# Mutating a minibinder against a putative pre-16S rRNA nuclease

The starting design is a 66-residue minibinder that rests its second and third helices on a putative pre-16S rRNA nuclease from Candidatus Vogelbacteria.

Target sequence: MRLLGIDYGARRVGLALSDPAGIIAVPHSVLDNDRYLLTKVLKLCDAEEVEQVVLGESLSFAGRPNPIMAKITKFKEGLEGRGLKVWLEPEYLTTSEANRETGEDNFSDARSAALILRSYLEKHHA

Starting design: DRLRRLARLLKRLVEQLRRTGQREIIVSEVSDILLEFMSSQDFSPEEQKEIYRIMRDIGEEIRAIQ

Both helices cover a largely nonpolar loop and strand of the target, including Ile23, Ile24, Val26 and Pro27. Helix 2 also forms salt bridges to the target's helical residues Arg111 and Arg118. All structures and binding effects here are predicted by a model, not measured in experiments.

Each variant is made from the best design so far, called the incumbent, and compared with it. Mutated residues always belong to the binder.

## Isoleucine in place of Leu35, aspartate in place of Glu60, proline in place of Ile62

Leu35, in helix 2, lies against target Pro27, Arg111 and Leu115. In helix 3, Glu60 grazes target Ala21 and Ile62 meets target Ile23. Predicted affinity is far lower, and the model finds no reliable placement. Proline may disrupt helix 3, though its effect is not isolated.

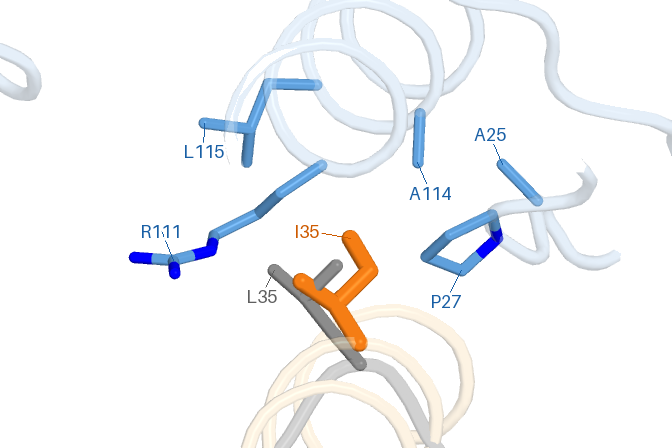
Isoleucine in place of Leu35 near target Pro27, Arg111 and Leu115, with the old side chain gray, the new one orange and target residues blue. Throughout, dashed lines are the polar contacts of just the one model drawn; the description keeps to bonds found in a majority of the models.

## Phenylalanine in place of Val27, leucine in place of Ile62

Val27 and Ile62 meet target Ile23 from different helices. The variant scores far below the incumbent, and its position is uncertain. Both replacements are nonpolar, suggesting that shape matters around this loop.

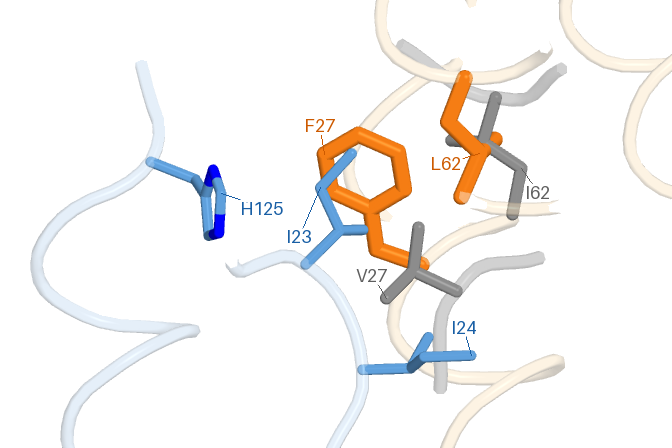
Phenylalanine in place of Val27 and leucine in place of Ile62, near target Ile23 and Ile24.

## Glutamate in place of Met38, aspartate in place of Tyr52, asparagine in place of Ile62

Met38 touches target Val26, Pro27 and Phe107, and Ile62 touches target Ile23. Tyr52 covers target Leu17 and Val26 and hydrogen-bonds to the Pro27 backbone. By the model, this variant is much less likely to bind. No dependable complex emerges, plausibly because burying polar groups against nonpolar surface is costly.

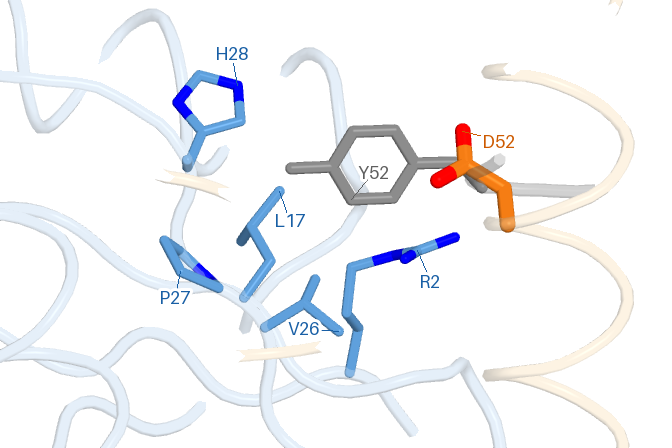
Aspartate in place of Tyr52, overlaid on the incumbent's pose near target Leu17 and Val26.

## Glutamine in place of Asp32, phenylalanine in place of Leu35, valine in place of Tyr52

Asp32 pairs with target Arg118, Leu35 contacts target Pro27, Arg111 and Leu115, and Tyr52 covers target Leu17 and Val26. The modelled interaction gets much weaker, with no settled arrangement. Losing the charge and the aromatic cover could both contribute.

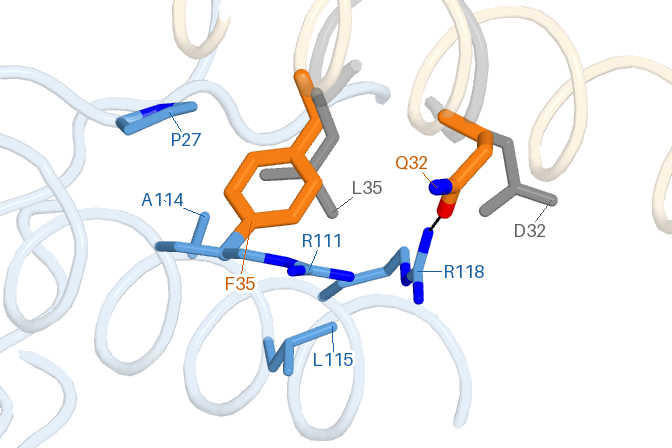
Phenylalanine in place of Leu35 and glutamine in place of Asp32, near target Pro27, Arg111 and Arg118.

## Tryptophan in place of Leu35, phenylalanine in place of Tyr52, arginine in place of Met55

Leu35 and Tyr52 both reach target Pro27, while Met55, in helix 3, lies against target Ser18, Asp19, Ile24 and Val26. The mutations are expected to reduce affinity sharply. The binder cannot be placed with confidence; tryptophan and arginine may be too bulky for these sites.

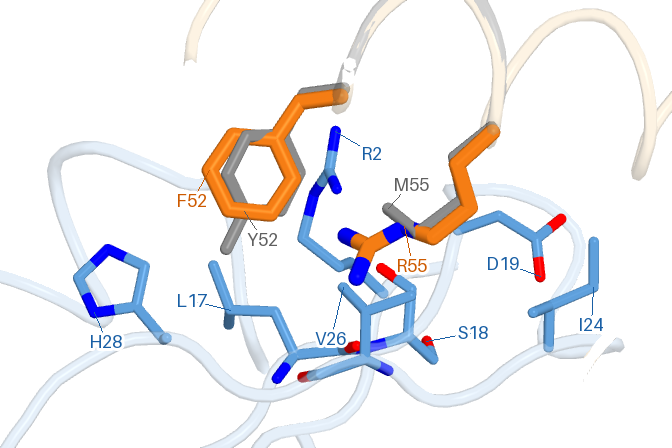
Arginine in place of Met55 and phenylalanine in place of Tyr52, overlaid on the incumbent's pose near target Leu17, Asp19 and Val26.

## Phenylalanine in place of Val27, isoleucine in place of Leu34, phenylalanine in place of Met38

Along helix 2, Val27 touches target Ile23, Leu34 touches target Ile24 and Val26, and Met38 touches target Val26, Pro27 and Phe107. This variant scores below the incumbent.

The replacements keep those partners, Phe27 adds target His125, and Phe38 gains a backbone hydrogen bond with target Arg111. However, Leu35 loses target Pro27 and Met55 loses target Asp19, so the rings may displace neighbouring packing.

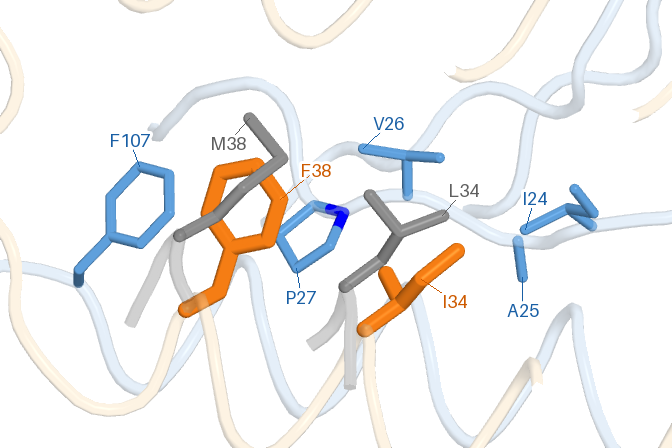
Phenylalanine in place of Met38 and isoleucine in place of Leu34, near target Ile24, Val26 and Phe107.

## Proline in place of Val30, glutamate in place of Ser31, methionine in place of Glu36

Val30 rests on target Ile24 and Ser31 on target Arg118, while Glu36 pairs with target Arg111. Predicted affinity falls steeply, and no clear binding position remains. Proline, which lacks the amide hydrogen a helix needs, is a plausible cause.

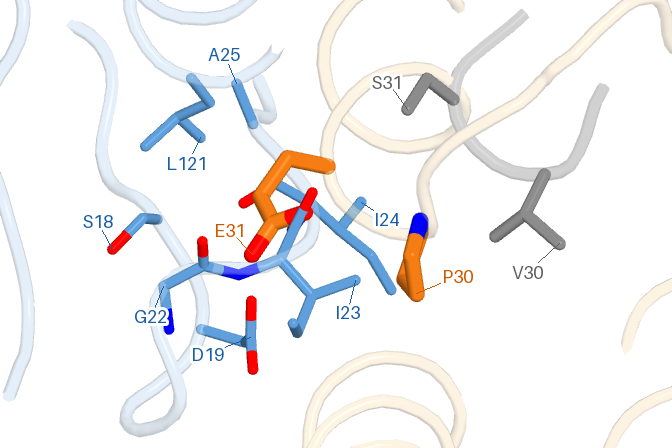
Glutamate in place of Ser31 and proline in place of Val30, overlaid on the incumbent's pose near target Ile23 and Ile24.

## Isoleucine in place of Val30, methionine in place of Leu35

Val30 meets target Ile24, and Leu35 meets target Pro27, Arg111 and Leu115. The variant scores about level with the incumbent and is not kept.

Those contacts persist, and Met35 adds target Ala114. Losses may offset this: Leu34 leaves target Ile24, and target Pro27 loses both its packing with Met38 and its hydrogen bond from Tyr52.

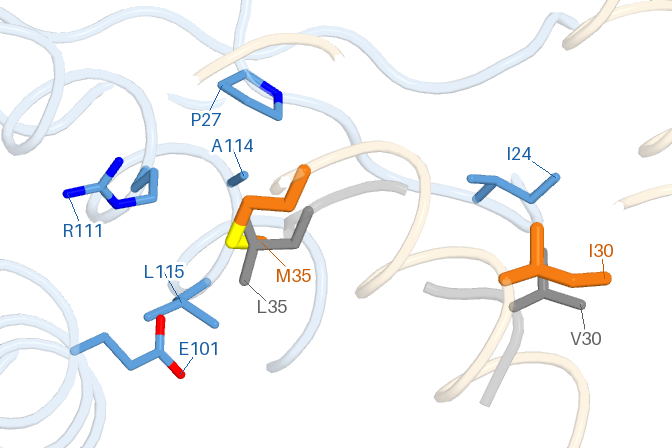
Methionine in place of Leu35 and isoleucine in place of Val30, near target Ile24, Pro27 and Ala114.

## Glycine in place of Ser31, alanine in place of Arg56

Ser31 sits against target Arg118, and Arg56, in helix 3, against target Pro20. Predicted affinity is higher, and both mutations carry forward.

Gly31 only brushes target Ile24 and Arg118, while Ala56 keeps target Pro20. The contacts do not explain the gain, though smaller residues may ease the fit.

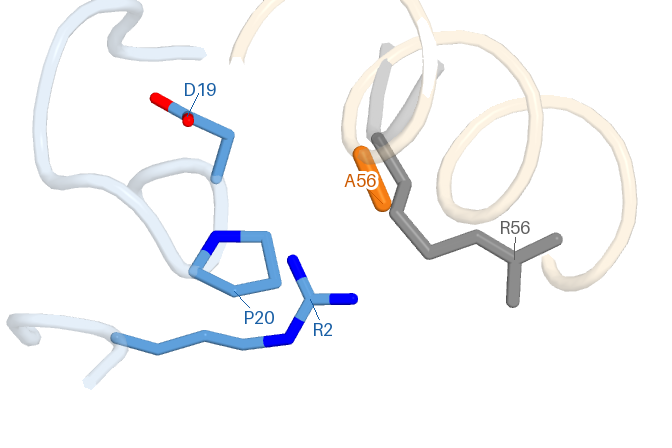
Alanine in place of Arg56, near target Arg2, Asp19 and Pro20.

## Glutamine in place of Val27, glutamate in place of Met55, lysine in place of Arg63

Val27 touches target Ile23, Arg63 touches target Ala21, and Met55 spans target Ser18, Asp19, Ile24 and Val26. The modelled interaction becomes far weaker.

Gln27 and Lys63 keep their partners, and Lys63 adds target Ile23. Glu55 gains a salt bridge to target Arg2 and a hydrogen bond to the backbone of target Asp19, but lies near that aspartate's negative charge. Repulsion and partial burial probably outweigh the new bonds.

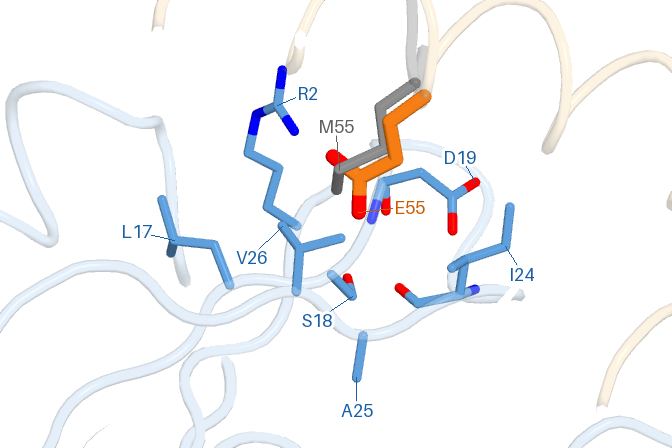
Glutamate in place of Met55, near target Arg2, Asp19 and Val26.

## Methionine in place of Leu34, phenylalanine in place of Leu35, glutamate in place of Met55

Leu34 and Met55 share target Ile24 and Val26, while Leu35 contacts target Pro27, Arg111 and Leu115. This combination is expected to reduce affinity greatly.

Met34 retains its partners, Phe35 trades target Pro27 for Ala114, and Glu55 again pairs with target Arg2. A repeated drop with different accompanying mutations suggests that glutamate suits position 55 poorly.

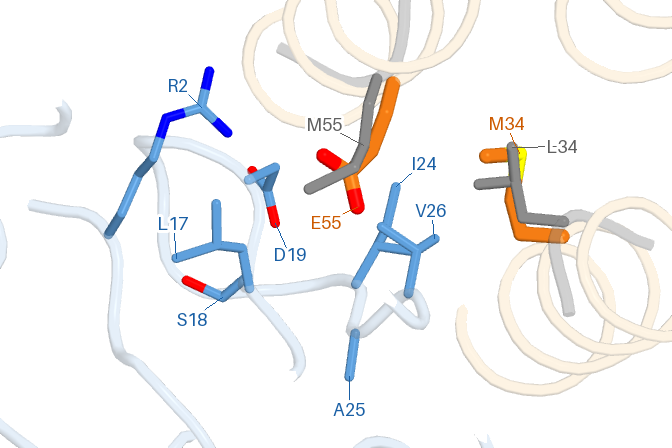
Glutamate in place of Met55 and methionine in place of Leu34, near target Arg2, Ile24 and Val26.

## Arginine in place of Glu24, aspartate in place of Glu36, alanine in place of Met55

In the incumbent, neither of these helix 2 glutamates holds a steady target contact, while Met55 lies against target Ser18, Asp19, Ile24 and Val26. The variant is more likely to bind, by the model, and becomes the incumbent.

Arg24 and Asp36 find no lasting partner, Ala55 merely skims the target, and Leu34 loses target Val26. The contacts offer no clear explanation; reduced crowding or the change in net charge might help.

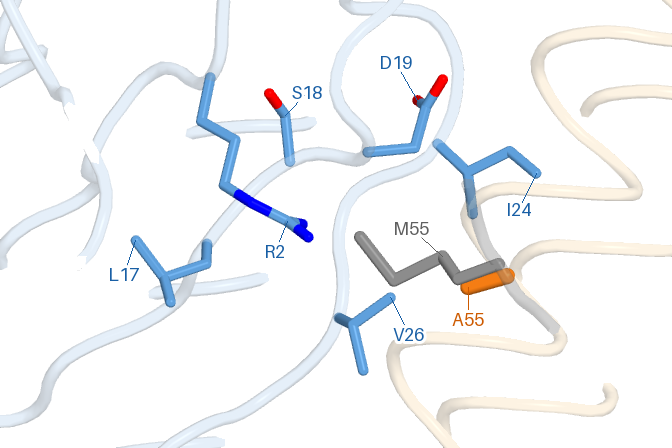
Alanine in place of Met55, near target Asp19, Ile24 and Val26.

## Tyrosine in place of Ala56, glutamate in place of Arg63

Ala56 and Arg63 face the target loop at Pro20 and Ala21, respectively. Predicted affinity is much lower.

Tyr56 hydrogen-bonds to target Arg2 and touches Asp19 and Pro20, while Glu63 stays on target Ala21. Meanwhile Tyr52 loses target Leu17 and Ile58 loses target Ile24, suggesting that the new ring pushes helix 3 off its nonpolar footing.

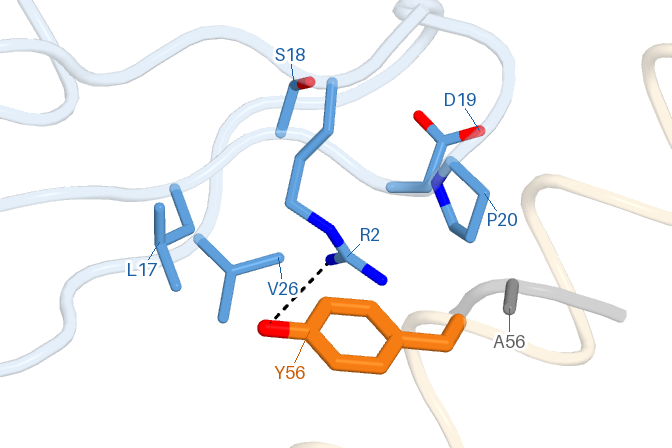
Tyrosine in place of Ala56, near target Arg2, Asp19 and Pro20.

## Alanine in place of Leu35, glutamate in place of Ser39

Leu35 contacts target Pro27, Arg111 and Leu115, while Ser39, a turn along, grazes target Phe107 and Arg111. Predicted affinity is essentially unchanged, so the incumbent stays.

Ala35 keeps target Pro27 and makes a backbone hydrogen bond with target Arg111, which also forms salt bridges with Glu39 and Asp36. Met38 loses target Val26 and Pro27, so lost packing may cancel the polar gains.

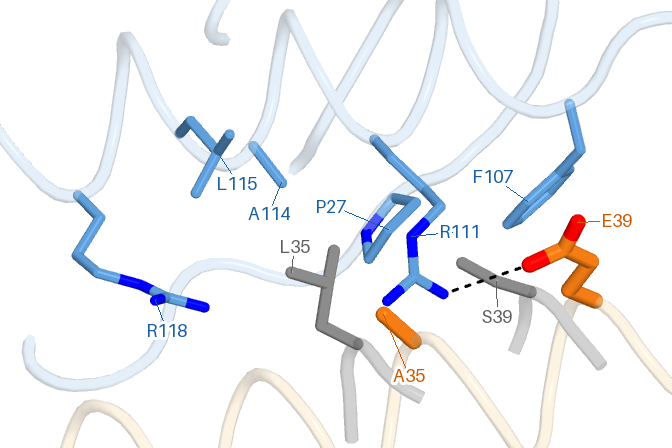
Alanine in place of Leu35 and glutamate in place of Ser39, near target Pro27, Phe107 and Arg111.

## Arginine in place of Ser28, alanine in place of Leu35, phenylalanine in place of Tyr52

Ser28, in helix 2, has no stable partner, and Leu35 meets target Pro27, Arg111 and Leu115. Tyr52 covers target Leu17, Val26 and His28 and hydrogen-bonds to the Pro27 backbone. The modelled interaction gets stronger, and all three mutations are kept.

Arg28 forms a salt bridge with target Glu122 and a backbone hydrogen bond with target Arg118, despite the neighbouring positive charge. Ala35 and Asp36 both bond to target Arg111, and Phe52 preserves the ring packing without the hydrogen bond. The link to Glu122 may drive the gain, but no variant isolates it.

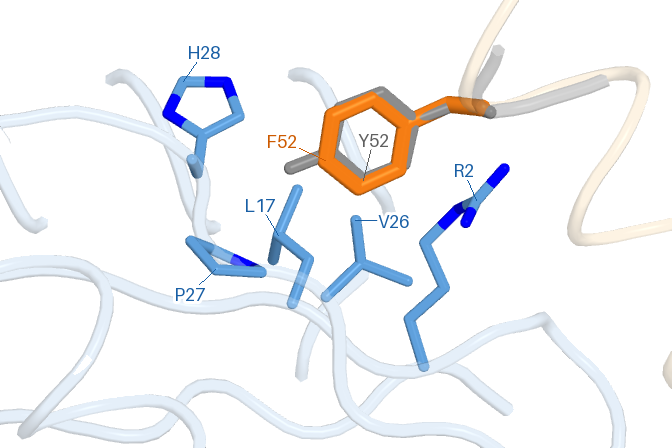
Phenylalanine in place of Tyr52, near target Leu17, Val26 and His28.

## Tyrosine in place of Arg28, tyrosine in place of Ala55, phenylalanine in place of Arg63

Arg28 engages target Arg118 and Glu122, Ala55 skims target Asp19, Ile24 and Val26, and Arg63 touches target Ala21 and Ile23. The variant scores far below the incumbent and lacks a trustworthy placement. Removing the salt bridge and crowding position 55 are both plausible causes.

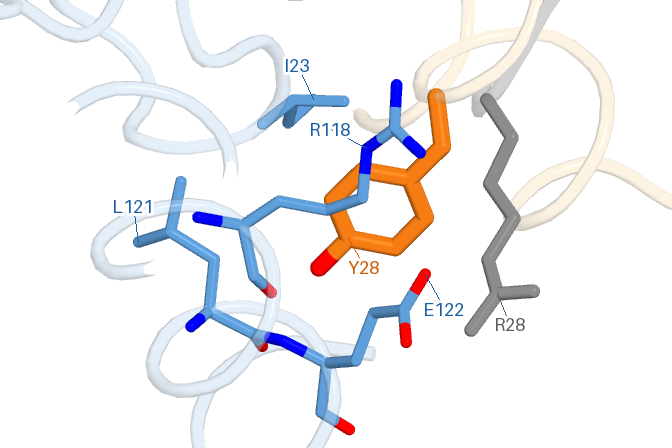
Tyrosine in place of Arg28, overlaid on the incumbent's pose near target Arg118 and Glu122.

## Arginine in place of Ala35, alanine in place of Phe52

Ala35 meets target Pro27 and Arg111, and Phe52 covers target Leu17, Val26 and His28. The model makes this variant far less likely to bind.

Ala52 holds no steady contact. Arg35 reaches target Leu115 but brings its charge near target Arg118, and Asp36 loses its salt bridge to target Arg111. Both the missing ring and repulsion probably contribute.

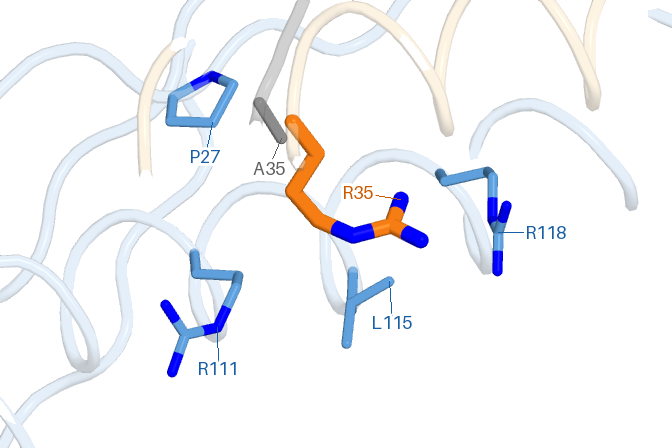
Arginine in place of Ala35, near target Pro27, Arg111 and Arg118.

## The resulting design

The best design overall is the variant that introduces Arg28, Ala35 and Phe52, inheriting Gly31, Ala56, Arg24, Asp36 and Ala55. Its predicted affinity is far higher than the starting design's, and its interface is modelled with confidence.

Final sequence: DRLRRLARLLKRLVEQLRRTGQRRIIVREVGDILADFMSSQDFSPEEQKEIFRIAADIGEEIRAIQ

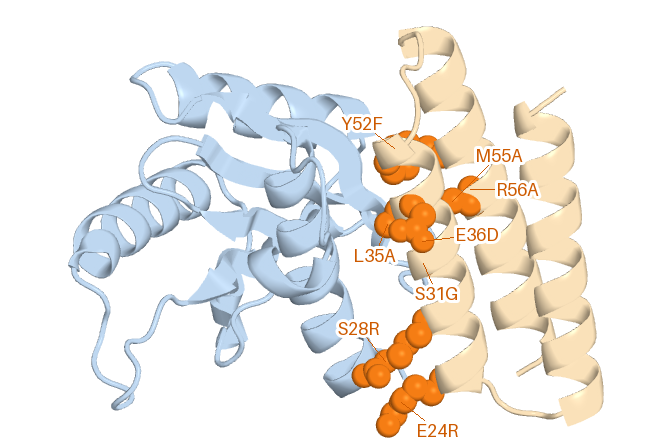
The whole final complex, with the target pale blue, the binder pale orange and side chains that differ from the start as orange spheres.

## What this target wants from a binder

The predictions favor nonpolar cover for the target's loop and strands. Binder Val27 and Ile62 lie on target Ile23, Val30 and Ile58 on target Ile24, and Leu34 on target Val26, while Met38 reaches target Phe107. An aromatic ring at binder position 52 covers target Leu17, Val26 and His28, and its hydroxyl appears dispensable.

Along the target's helical face, they favor complementary charges: binder Asp32 with target Arg118, Asp36 with target Arg111, and Arg28 with target Glu122, which binder Arg24 also touches in the final model. Small residues suit binder positions 31, 55 and 56, and alanine suffices at 35.

Because mutations come in groups, these preferences remain inferences. The predictions argue against proline within the interface helices, charged or aromatic residues at 55, a large ring at 35 or 56, arginine at 35, and loss of the ring at 52.